The target is a DUF4399 domain-containing protein from unclassified Gemmatimonadaceae.

Target sequence: MPIRFLAAALLAVVSAAPTLRAQATPAQTPAPEISIREPRDGATVPRTFTVVFGLKNWGVAPASVNFPRTGHFHILINTDAGAPGTLIPADSLHRHFGTGAIETTLTLAPGTYTLRAVLGDHEHKVISRELVSAPIRITVR

Starting antibody Fv, numbered sequentially along the heavy (H:) and light (L:) chains, with target residues left unprefixed: VH: QVQLQQSGDDLVKPGASVKLSCKASGYTFTIYFMDWIKQRPGQGLEWIGRIDPASGKTYYNEIFKGKATLTVDISSSTAYIQLSSLSSEDSAVYFCARASYDDFSLDYWGQGTSVTVSS VL: DIQMTQSPASLSASVGETVTITCRTSGDLGVFVAWYQQKQGKSPQLLVYNTDLLADGVPSRFSGSGSVTQYTLKISSLQPEDFGNYYCQHYKKYPLTFGGGTKVEIK

Co-folded model of the target and the binder:
């Protein structure tokens, strides 16, 4: 046992505060939150419109940047995300924003759509279900 | 400025393989797809496939499966196409083109590499 | 696979005329159509994406339109630099396919 820890343990037996400080448990990580801030649920938008993302307790990084607790936004159109660790497809229903942008422009044909924001990791894989937003419904006119 | 610089033209024998390169500059290589397109002399454009440099995931036109293999080297920002078992039908210009992640259009193209297959 | 049938295969027009190129498709493409110009001996260049959005630097005499299974590229007031080949392409789903091309020639 290092002399410093023995001294802290002895002081902790004599003093309760050092023993509480000596515990090296991992810090509790706040749960991440993800949202689509614009458009609002139920909005009517033109064919080309701005999407603004929201993110709490997670960082944004470009695609292929492998850094802990980071990812980049995807938009899912009329579909849900897969399980964590699955690749997010790259097609008309799954749009990628690999620059790390937190705002983007989307173009859709007129109609009614459900949109979800999803955070993908450096390889475009679903990070967690907590990083899949609640859906919004929009009308494109 | 975005630039896709392709390898030089190639003259190859039937049955051989060739590996063509496309070196990207002026943007972050891993945040766009790279597509490959074939154009036979005097003919239209034919989509070969797509590679996502971030994941290595490939998408192929079925008619090129077994003919073409797409790869990337992230460290050199270079995409590759390998064409195997070459025949006269493979004589063409091969383009690389960058695809935007969010709208999938091909916004920047390489200059093309001409492959000629002759005995 | 979604087929794109491009027409006409060729056309002749004078400078200043308006020309129209059409792609008919075997399936609903939504907005996922692009148009490319290829001049002789050159690489294709993006003109229009998402049906009707002009790529950067493309003159406003080019316009795209269409929906579902019919898409159109229009060139108003044709200029000498507009002669060449034009291709539509879809990116709705894999595989991506191109139209057969339209050669625009000077009359």
């Amino acid at each position: 046992m290092p002399i410093r820890f023995l001294a802290a343990a002895l002081l902790a037996v004599v003093s309760a505060a050092p023993t509480l400080r000596a515990q090296a448990t991992p810090a509790q990580t706040p749960a991440p939150e993800i949202s689509i801030r614009e458009p609002r649920d139920g909005a009517t938008v033109p064919r080309t419109f701005t999407v603004v993302f929201g993110l709490k307790n997670w960082g944004v990084a470009p695609a292929s940047v492998n850094f802990p607790r980071t990812g980049h936004f995807h938009i899912l159109i009329n579909t849900d995300a897969g399980a964590p660790g699955t690749l997010i497809p790259a097609d008309s229903l799954h749009r990628h924003f690999g620059t790390g942008a937190i705002e983007t422009t989307l173009t859709l044909a007129p109609g009614t759509y459900t949109l979800r924001a999803v955070l993908g990791d450096h390889e475009h894989k679903v990070i967690s279900r907590e990083l899949v937003s609640a859906p919004i419904r929009i009308t494109v006119r | 400025q975005v630039q896709l610089q392709q390898s030089g033209d190639d003259l190859v024998k039937p049955g051989a393989s060739v590996k063509l390169s496309c070196k990207a500059s002026g943007y972050t290589f891993t945040i766009y797809f790279m597509d490959w397109i074939k154009q036979r002399p005097g003919q239209g454009l034919e989509w070969i496939g797509r590679i996502d440099p971030a994941s290595g995931k490939t998408y192929y036109n079925e008619i090129f499966k077994g003919k073409a293999t797409l790869t990337v080297d992230i460290s050199s920002s270079t995409a590759y196409i390998q064409l195997s078992s070459l025949s006269s039908e493979d004589s063409a210009v091969y383009f690389c083109a960058r695809a935007s992640y969010d709208d999938f259009s091909l916004d920047y193209w390489g200059q093309g590499t001409s492959v000629t297959v002759s005995s | 696979d979604i087929q794109m049938t491009q027409s006409p295969a060729s056309l002749s027009a004078s400078v200043g005329e308006t020309v129209t190129i059409t792609c008919r498709t075997s399936g609903d493409l939504g907005v996922f159509v692009a148009w490319y110009q290829q001049k002789q001996g050159k690489s294709p260049q993006l003109l229009v994406y998402n049906t009707d959005l002009l790529a950067d630097g493309v003159p406003s005499r080019f316009s795209g339109s269409g929906s579902v299974t019919q898409y159109t590229l229009k060139i108003s007031s044709l200029q000498p630099e507009d002669f060449g080949n034009y291709y539509c392409q879809h990116y709705k789903k894999y595989p991506l396919t191109f139209g057969g091309g339209t050669k625009v020639e000077i009359k």

All structures and binding outcomes here are computational predictions, not measurements.

## Variant 1: H:Ile31 and H:Lys57

Introducing H:isoleucine 31 to tyrosine and H:lysine 57 to arginine greatly decreases the predicted affinity. In the starting design, H:Ile31 of CDR-H1 rests against the target loop residues Ala63, Gly98 and Thr99, while H:Lys57 of CDR-H2 lies against Leu87. The variant has no reliable pose. An aromatic ring may be too bulky for the first site, but either edit could be responsible. The starting design remains the working design.

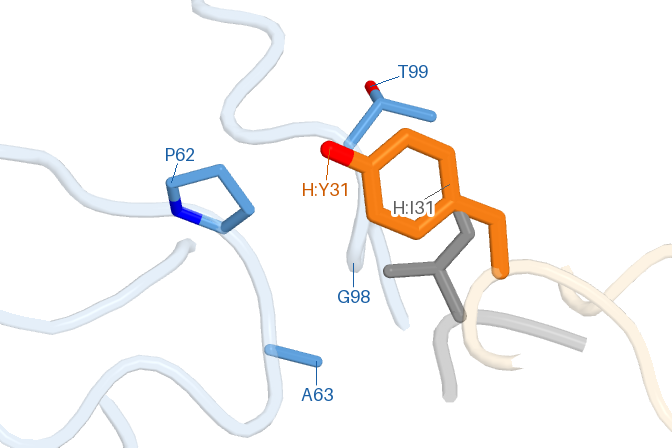
H:isoleucine 31 to tyrosine beside Pro62, Ala63, Gly98 and Thr99, with the old side chain gray, the new one orange and the target blue. Throughout, dashed lines are the polar contacts of just the one model drawn; the description keeps to bonds found in a majority of the models.

## Variant 2: H:Phe104

The predicted effect of H:phenylalanine 104 to asparagine is to reduce binding. The CDR-H3 phenylalanine lies against Ala90 and Asp91 in a target loop. The variant cannot be placed with confidence, but a small polar amide probably covers this surface less well than a broad nonpolar ring. H:Phe104 stays.

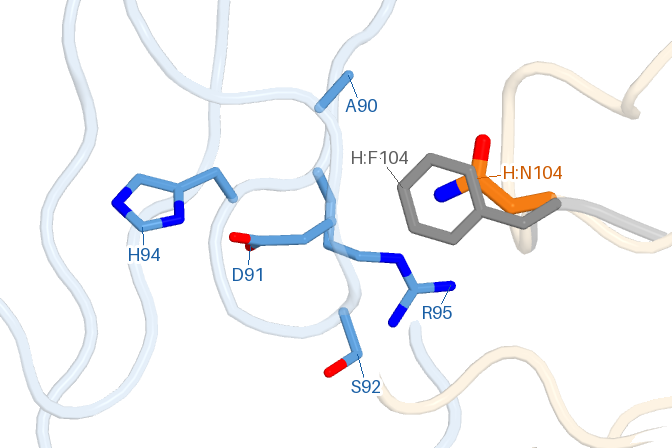
H:phenylalanine 104 to asparagine near Ala90, Asp91, Ser92, His94 and Arg95.

## Variant 3: H:Ala54 and H:Asp102

With H:alanine 54 to isoleucine and H:aspartate 102 to proline installed, the Fv is predicted to be a far inferior binder. H:Ala54 in CDR-H2 only grazes Ser64 and the loop from His122 to His124. H:Asp102 in CDR-H3 hydrogen-bonds through its backbone to Arg95 and contacts Phe97. No dependable pose emerges. Proline restricts the backbone and lacks an amide hydrogen, which could disturb this arrangement, though isoleucine might also crowd its neighbors. Both edits are dropped.

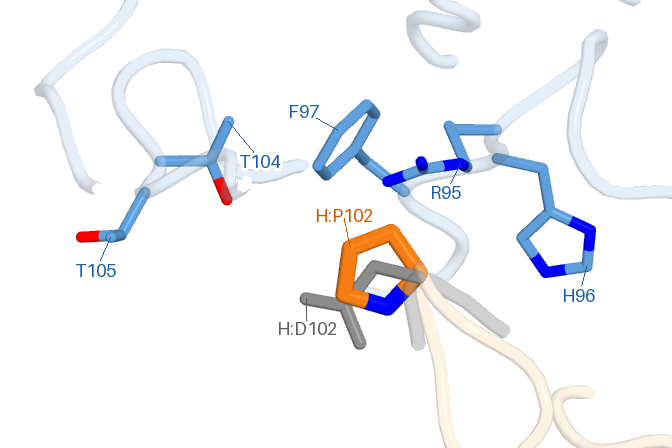
H:aspartate 102 to proline near Arg95, His96, Phe97, Thr104 and Thr105.

## Variant 4: L:Val31

For the L:valine 31 to tryptophan variant, predicted affinity declines sharply. The CDR-L1 valine sits against Thr107, Leu108 and Ala109, where a target strand runs into a loop. The variant's pose is uncertain, but a likely explanation is that the large indole cannot fit where a compact side chain already reaches the target. Valine is retained.

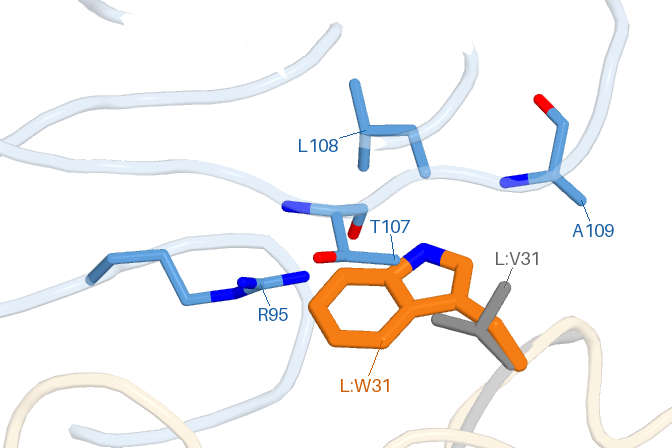
L:valine 31 to tryptophan, laid onto the earlier design's pose, near Arg95, Thr107, Leu108 and Ala109.

## Variant 5: H:Phe33 and H:Tyr101

It seems from the prediction that H:phenylalanine 33 to methionine and H:tyrosine 101 to serine are together favorable to binding. Methionine preserves the CDR-H1 contact with Ala90. In CDR-H3, the tyrosine lies against His96, Gly98 and His124 and hydrogen-bonds to the last, whereas serine merely brushes His96.

Lost contacts do not explain an improvement. Removing bulk may let CDR-H3 settle more comfortably, although neither edit is tested alone. Both enter the working design.

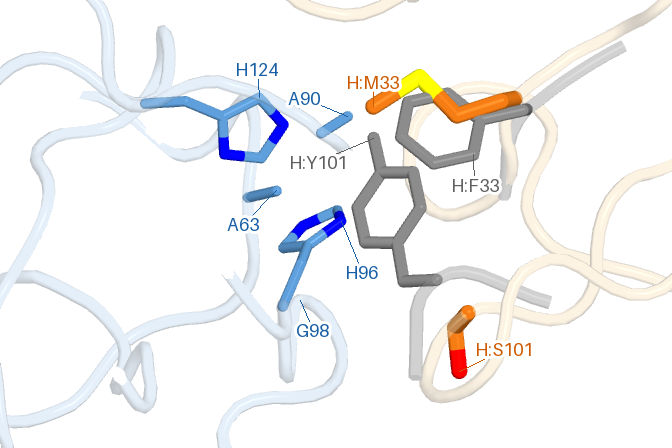
H:tyrosine 101 to serine and H:phenylalanine 33 to methionine near Ala63, Ala90, His96, Gly98 and His124.

## Variant 6: H:Ile31 and L:Tyr94

Carrying H:isoleucine 31 to serine and L:tyrosine 94 to lysine, the binder is severely impaired in predicted binding relative to the working design. H:Ile31 now covers Gly98 and Thr99, and L:Tyr94 of CDR-L3 both lies against Ala90 and hydrogen-bonds to its backbone. No trustworthy pose is found. Serine offers less nonpolar surface, and lysine replaces a rigid ring with a flexible, charged chain, so either could contribute. Neither is kept.

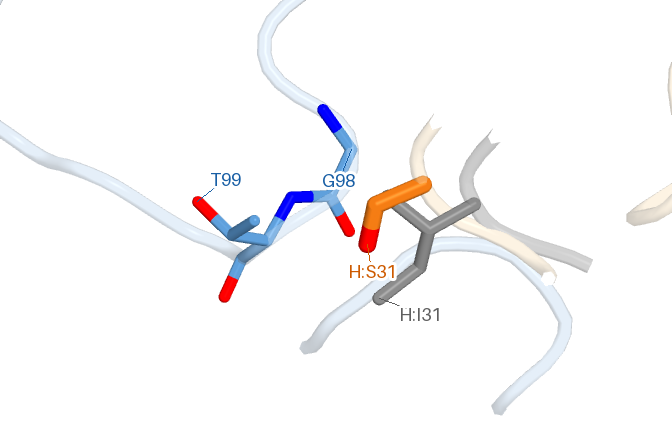
H:isoleucine 31 to serine beside Gly98 and Thr99.

## Variant 7: L:Val31 and L:Asn50

Introducing L:valine 31 to leucine and L:asparagine 50 to glutamine markedly decreases the computed affinity. Both original residues contact Thr107, the asparagine from CDR-L2, and the valine also reaches Leu108 and Ala109. Each edit preserves the chemistry while adding a carbon, yet the pose becomes unreliable. As with tryptophan at L:31, limited room is a plausible cause, though these two edits cannot be separated. The working design is unchanged.

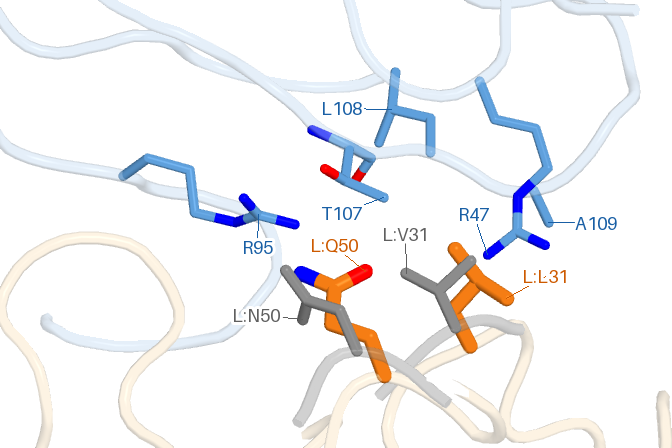
L:valine 31 to leucine and L:asparagine 50 to glutamine near Arg47, Arg95, Thr107, Leu108 and Ala109.

## Variant 8: H:Ile31

What H:isoleucine 31 to aspartate does to predicted binding is reduce it greatly. The variant lacks a confident placement, but the single edit ties the loss to this position. Gly98 and Thr99 offer no positive charge to compensate a carboxylate, which is costly to remove from water, so a nonpolar side chain probably suits them better. Isoleucine stays.

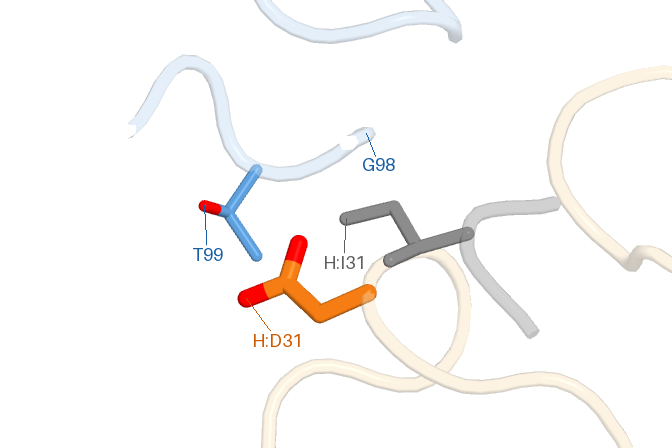
H:isoleucine 31 to aspartate beside Gly98 and Thr99.

## Variant 9: H:Thr30

With H:threonine 30 to alanine installed, the Fv is predicted to be a superior binder. The CDR-H1 threonine contacts and hydrogen-bonds to Ser64, which alanine scarcely reaches. The contacts alone do not account for the gain. The hydrogen bond may offer little over bonding to water, or may hold the loop in a less suitable position. H:Ala30 joins the working design.

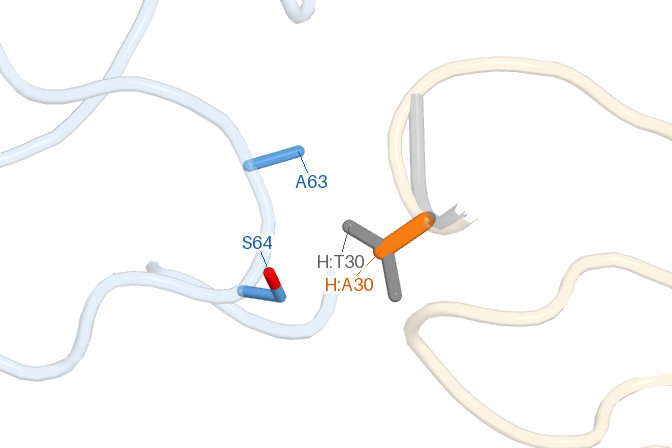
H:threonine 30 to alanine beside Ala63 and Ser64.

## Variant 10: H:Ile31 and L:Leu29

For the variant combining H:isoleucine 31 to aspartate with L:leucine 29 to valine, predicted affinity declines steeply. Aspartate keeps the contacts with Gly98 and Thr99 and adds hydrogen bonds to the backbone of Ala63 and Ser64. Those bonds may not repay the cost of burying a charge. Neither residue at L:29, in CDR-L1, touches the target consistently, although an indirect effect is possible. Both edits are discarded.

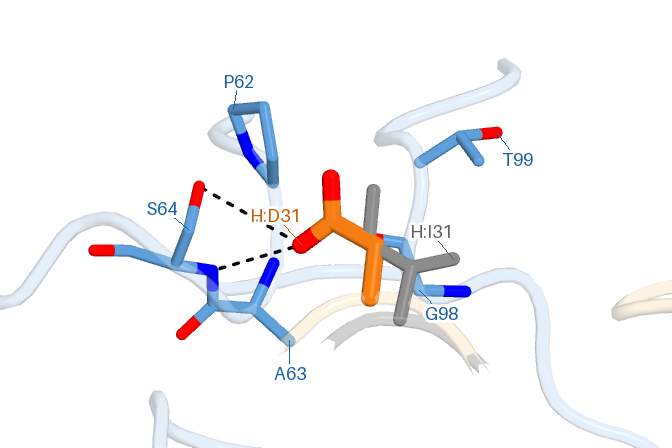
H:isoleucine 31 to aspartate among Pro62, Ala63, Ser64, Gly98 and Thr99.

## Variant 11: H:Ile31

It seems that H:isoleucine 31 to aspartate, placed alone in the working design that now carries H:Ala30, is strongly unfavorable to predicted binding. Aspartate again bonds to the backbone of Ala63 and Ser64, and its own backbone bonds to His96. It still touches Gly98, while neighboring H:Tyr32 takes up the contact with Thr99. The loss thus needs no edit at L:29, and extra hydrogen bonds appear to be a poor exchange for isoleucine's nonpolar fit. The edit is not adopted.

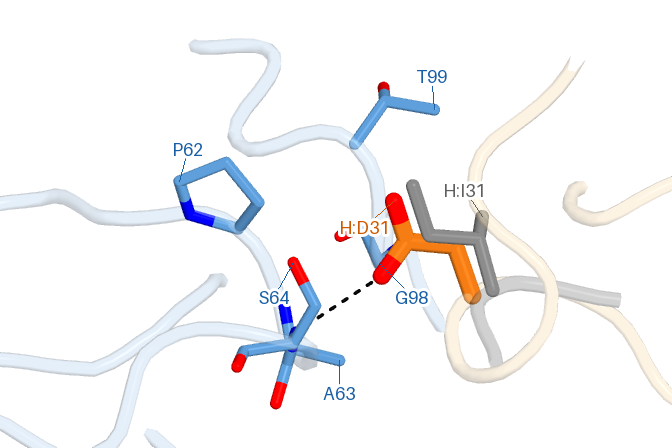
H:isoleucine 31 to aspartate with Pro62, Ala63, Ser64, Gly98 and Thr99.

## Variant 12: H:Ser100

Carrying H:serine 100 to valine, the binder is essentially unchanged in predicted binding. Neither side chain at this CDR-H3 position makes a persistent target contact, which probably explains why the shift from polar to nonpolar matters so little. The working design keeps serine.

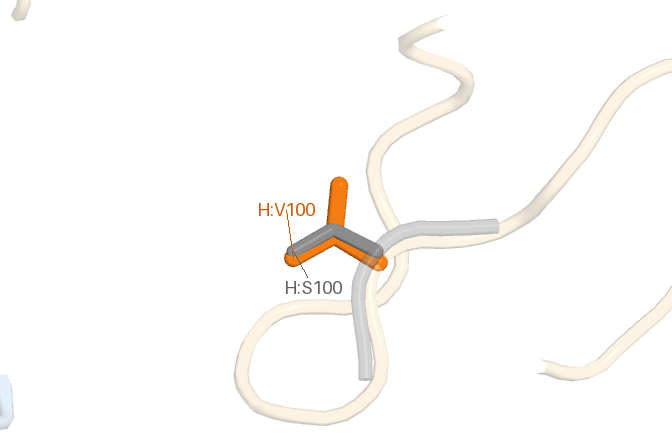
H:serine 100 to valine, with no target residue close enough to be drawn.

## Variant 13: H:Asp102 and L:Tyr94

Introducing H:aspartate 102 to glutamine and L:tyrosine 94 to histidine greatly decreases the predicted affinity. Glutamine keeps the backbone bond to Arg95 and gains hydrogen bonds to Thr105, but loses the contact with Phe97. Histidine preserves the bond to the Ala90 backbone. Elsewhere, H:Arg50 gains a bond to that backbone, L:Tyr91 replaces L:Lys92 as the backbone partner of Ser92, and L:Val31 leaves Thr107.

The interface appears to shift, perhaps trading useful packing for polar contacts. Neither edit can be singled out, and neither is carried forward.

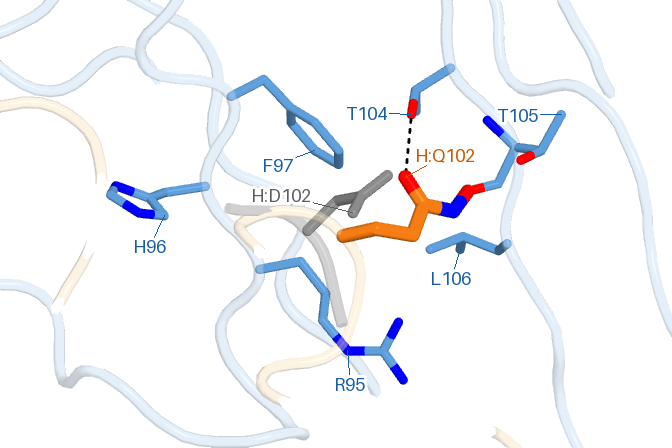
H:aspartate 102 to glutamine near Arg95, His96, Phe97, Thr104, Thr105 and Leu106.

## Variant 14: H:Met33 and L:Phe32

The predicted effect of H:methionine 33 to phenylalanine with L:phenylalanine 32 to leucine is to improve binding. The restored heavy-chain ring contacts His96 as well as Ala90, and H:Ser101 gains a backbone-to-backbone hydrogen bond with His96. In CDR-L1, phenylalanine rests on Ser92, whereas leucine only skims Ser92 and Arg95. With the bulky H:Tyr101 gone, the ring at H:33 may reach His96 more readily, although the leucine could also help the binder settle. Both edits are kept.

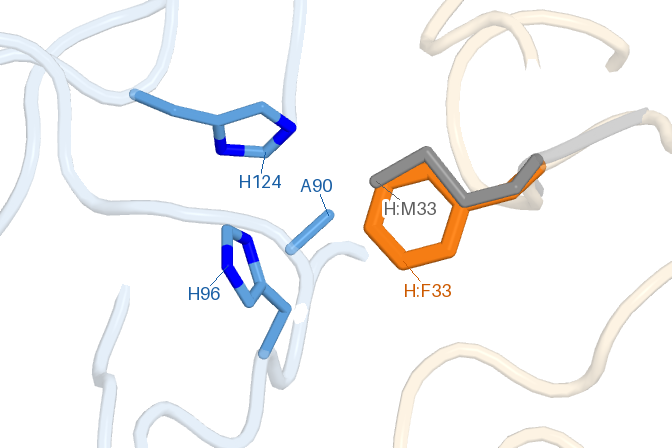
H:methionine 33 to phenylalanine near Ala90, His96 and His124.

## What the target asks of a binder

The best design overall is variant 14: VH: QVQLQQSGDDLVKPGASVKLSCKASGYTFAIYFMDWIKQRPGQGLEWIGRIDPASGKTYYNEIFKGKATLTVDISSSTAYIQLSSLSSEDSAVYFCARASSDDFSLDYWGQGTSVTVSS VL: DIQMTQSPASLSASVGETVTITCRTSGDLGVLVAWYQQKQGKSPQLLVYNTDLLADGVPSRFSGSGSVTQYTLKISSLQPEDFGNYYCQHYKKYPLTFGGGTKVEIK

It differs from the start by H:threonine 30 to alanine, H:tyrosine 101 to serine and L:phenylalanine 32 to leucine. Its modelled interface is confident, and its predicted binding is far better than that of the starting design.

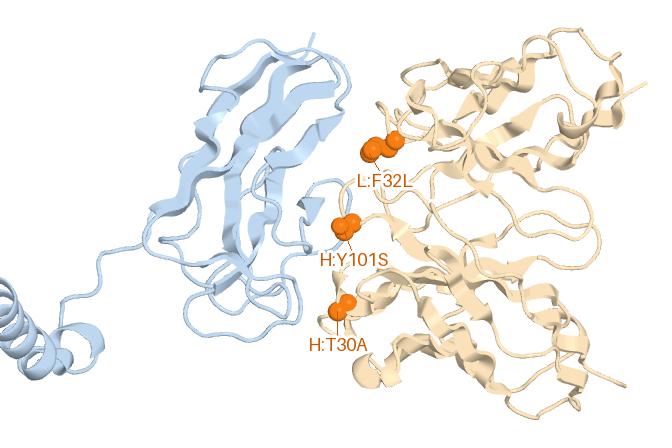
The whole final complex, with the target pale blue, the binder pale orange and the side chains that differ from the start as orange spheres.

The predictions favor compact, branched nonpolar residues at H:Ile31, against Gly98 and Thr99, and at L:Val31, against Thr107 to Ala109. They also favor an aromatic ring at H:Phe104, covering Ala90 to Ser92. Single edits support all three positions. Around Ala90, the best design adds the ring of H:Phe33 and backbone-directed hydrogen bonds from H:Tyr59 and L:Tyr94.

Along the target strand, H:Ser101 and H:Asp102 use their backbones to bond to His96 and Arg95, and a small side chain at H:101 appears to suit this approach. L:Asn50 meets Thr107, while the salt bridge from L:Asp52 to Arg47 is present in both the starting and final designs but untested. Near Ser64, alanine is preferred to threonine at H:30.

The clearest things to avoid are aspartate at H:31, tryptophan at L:31 and asparagine at H:104. Replacements at H:102, L:50 and L:94 also fare poorly, though only in pairs. Overall, the predictions favor side chains sized to fit this surface, and additional hydrogen bonds are no assurance of improvement.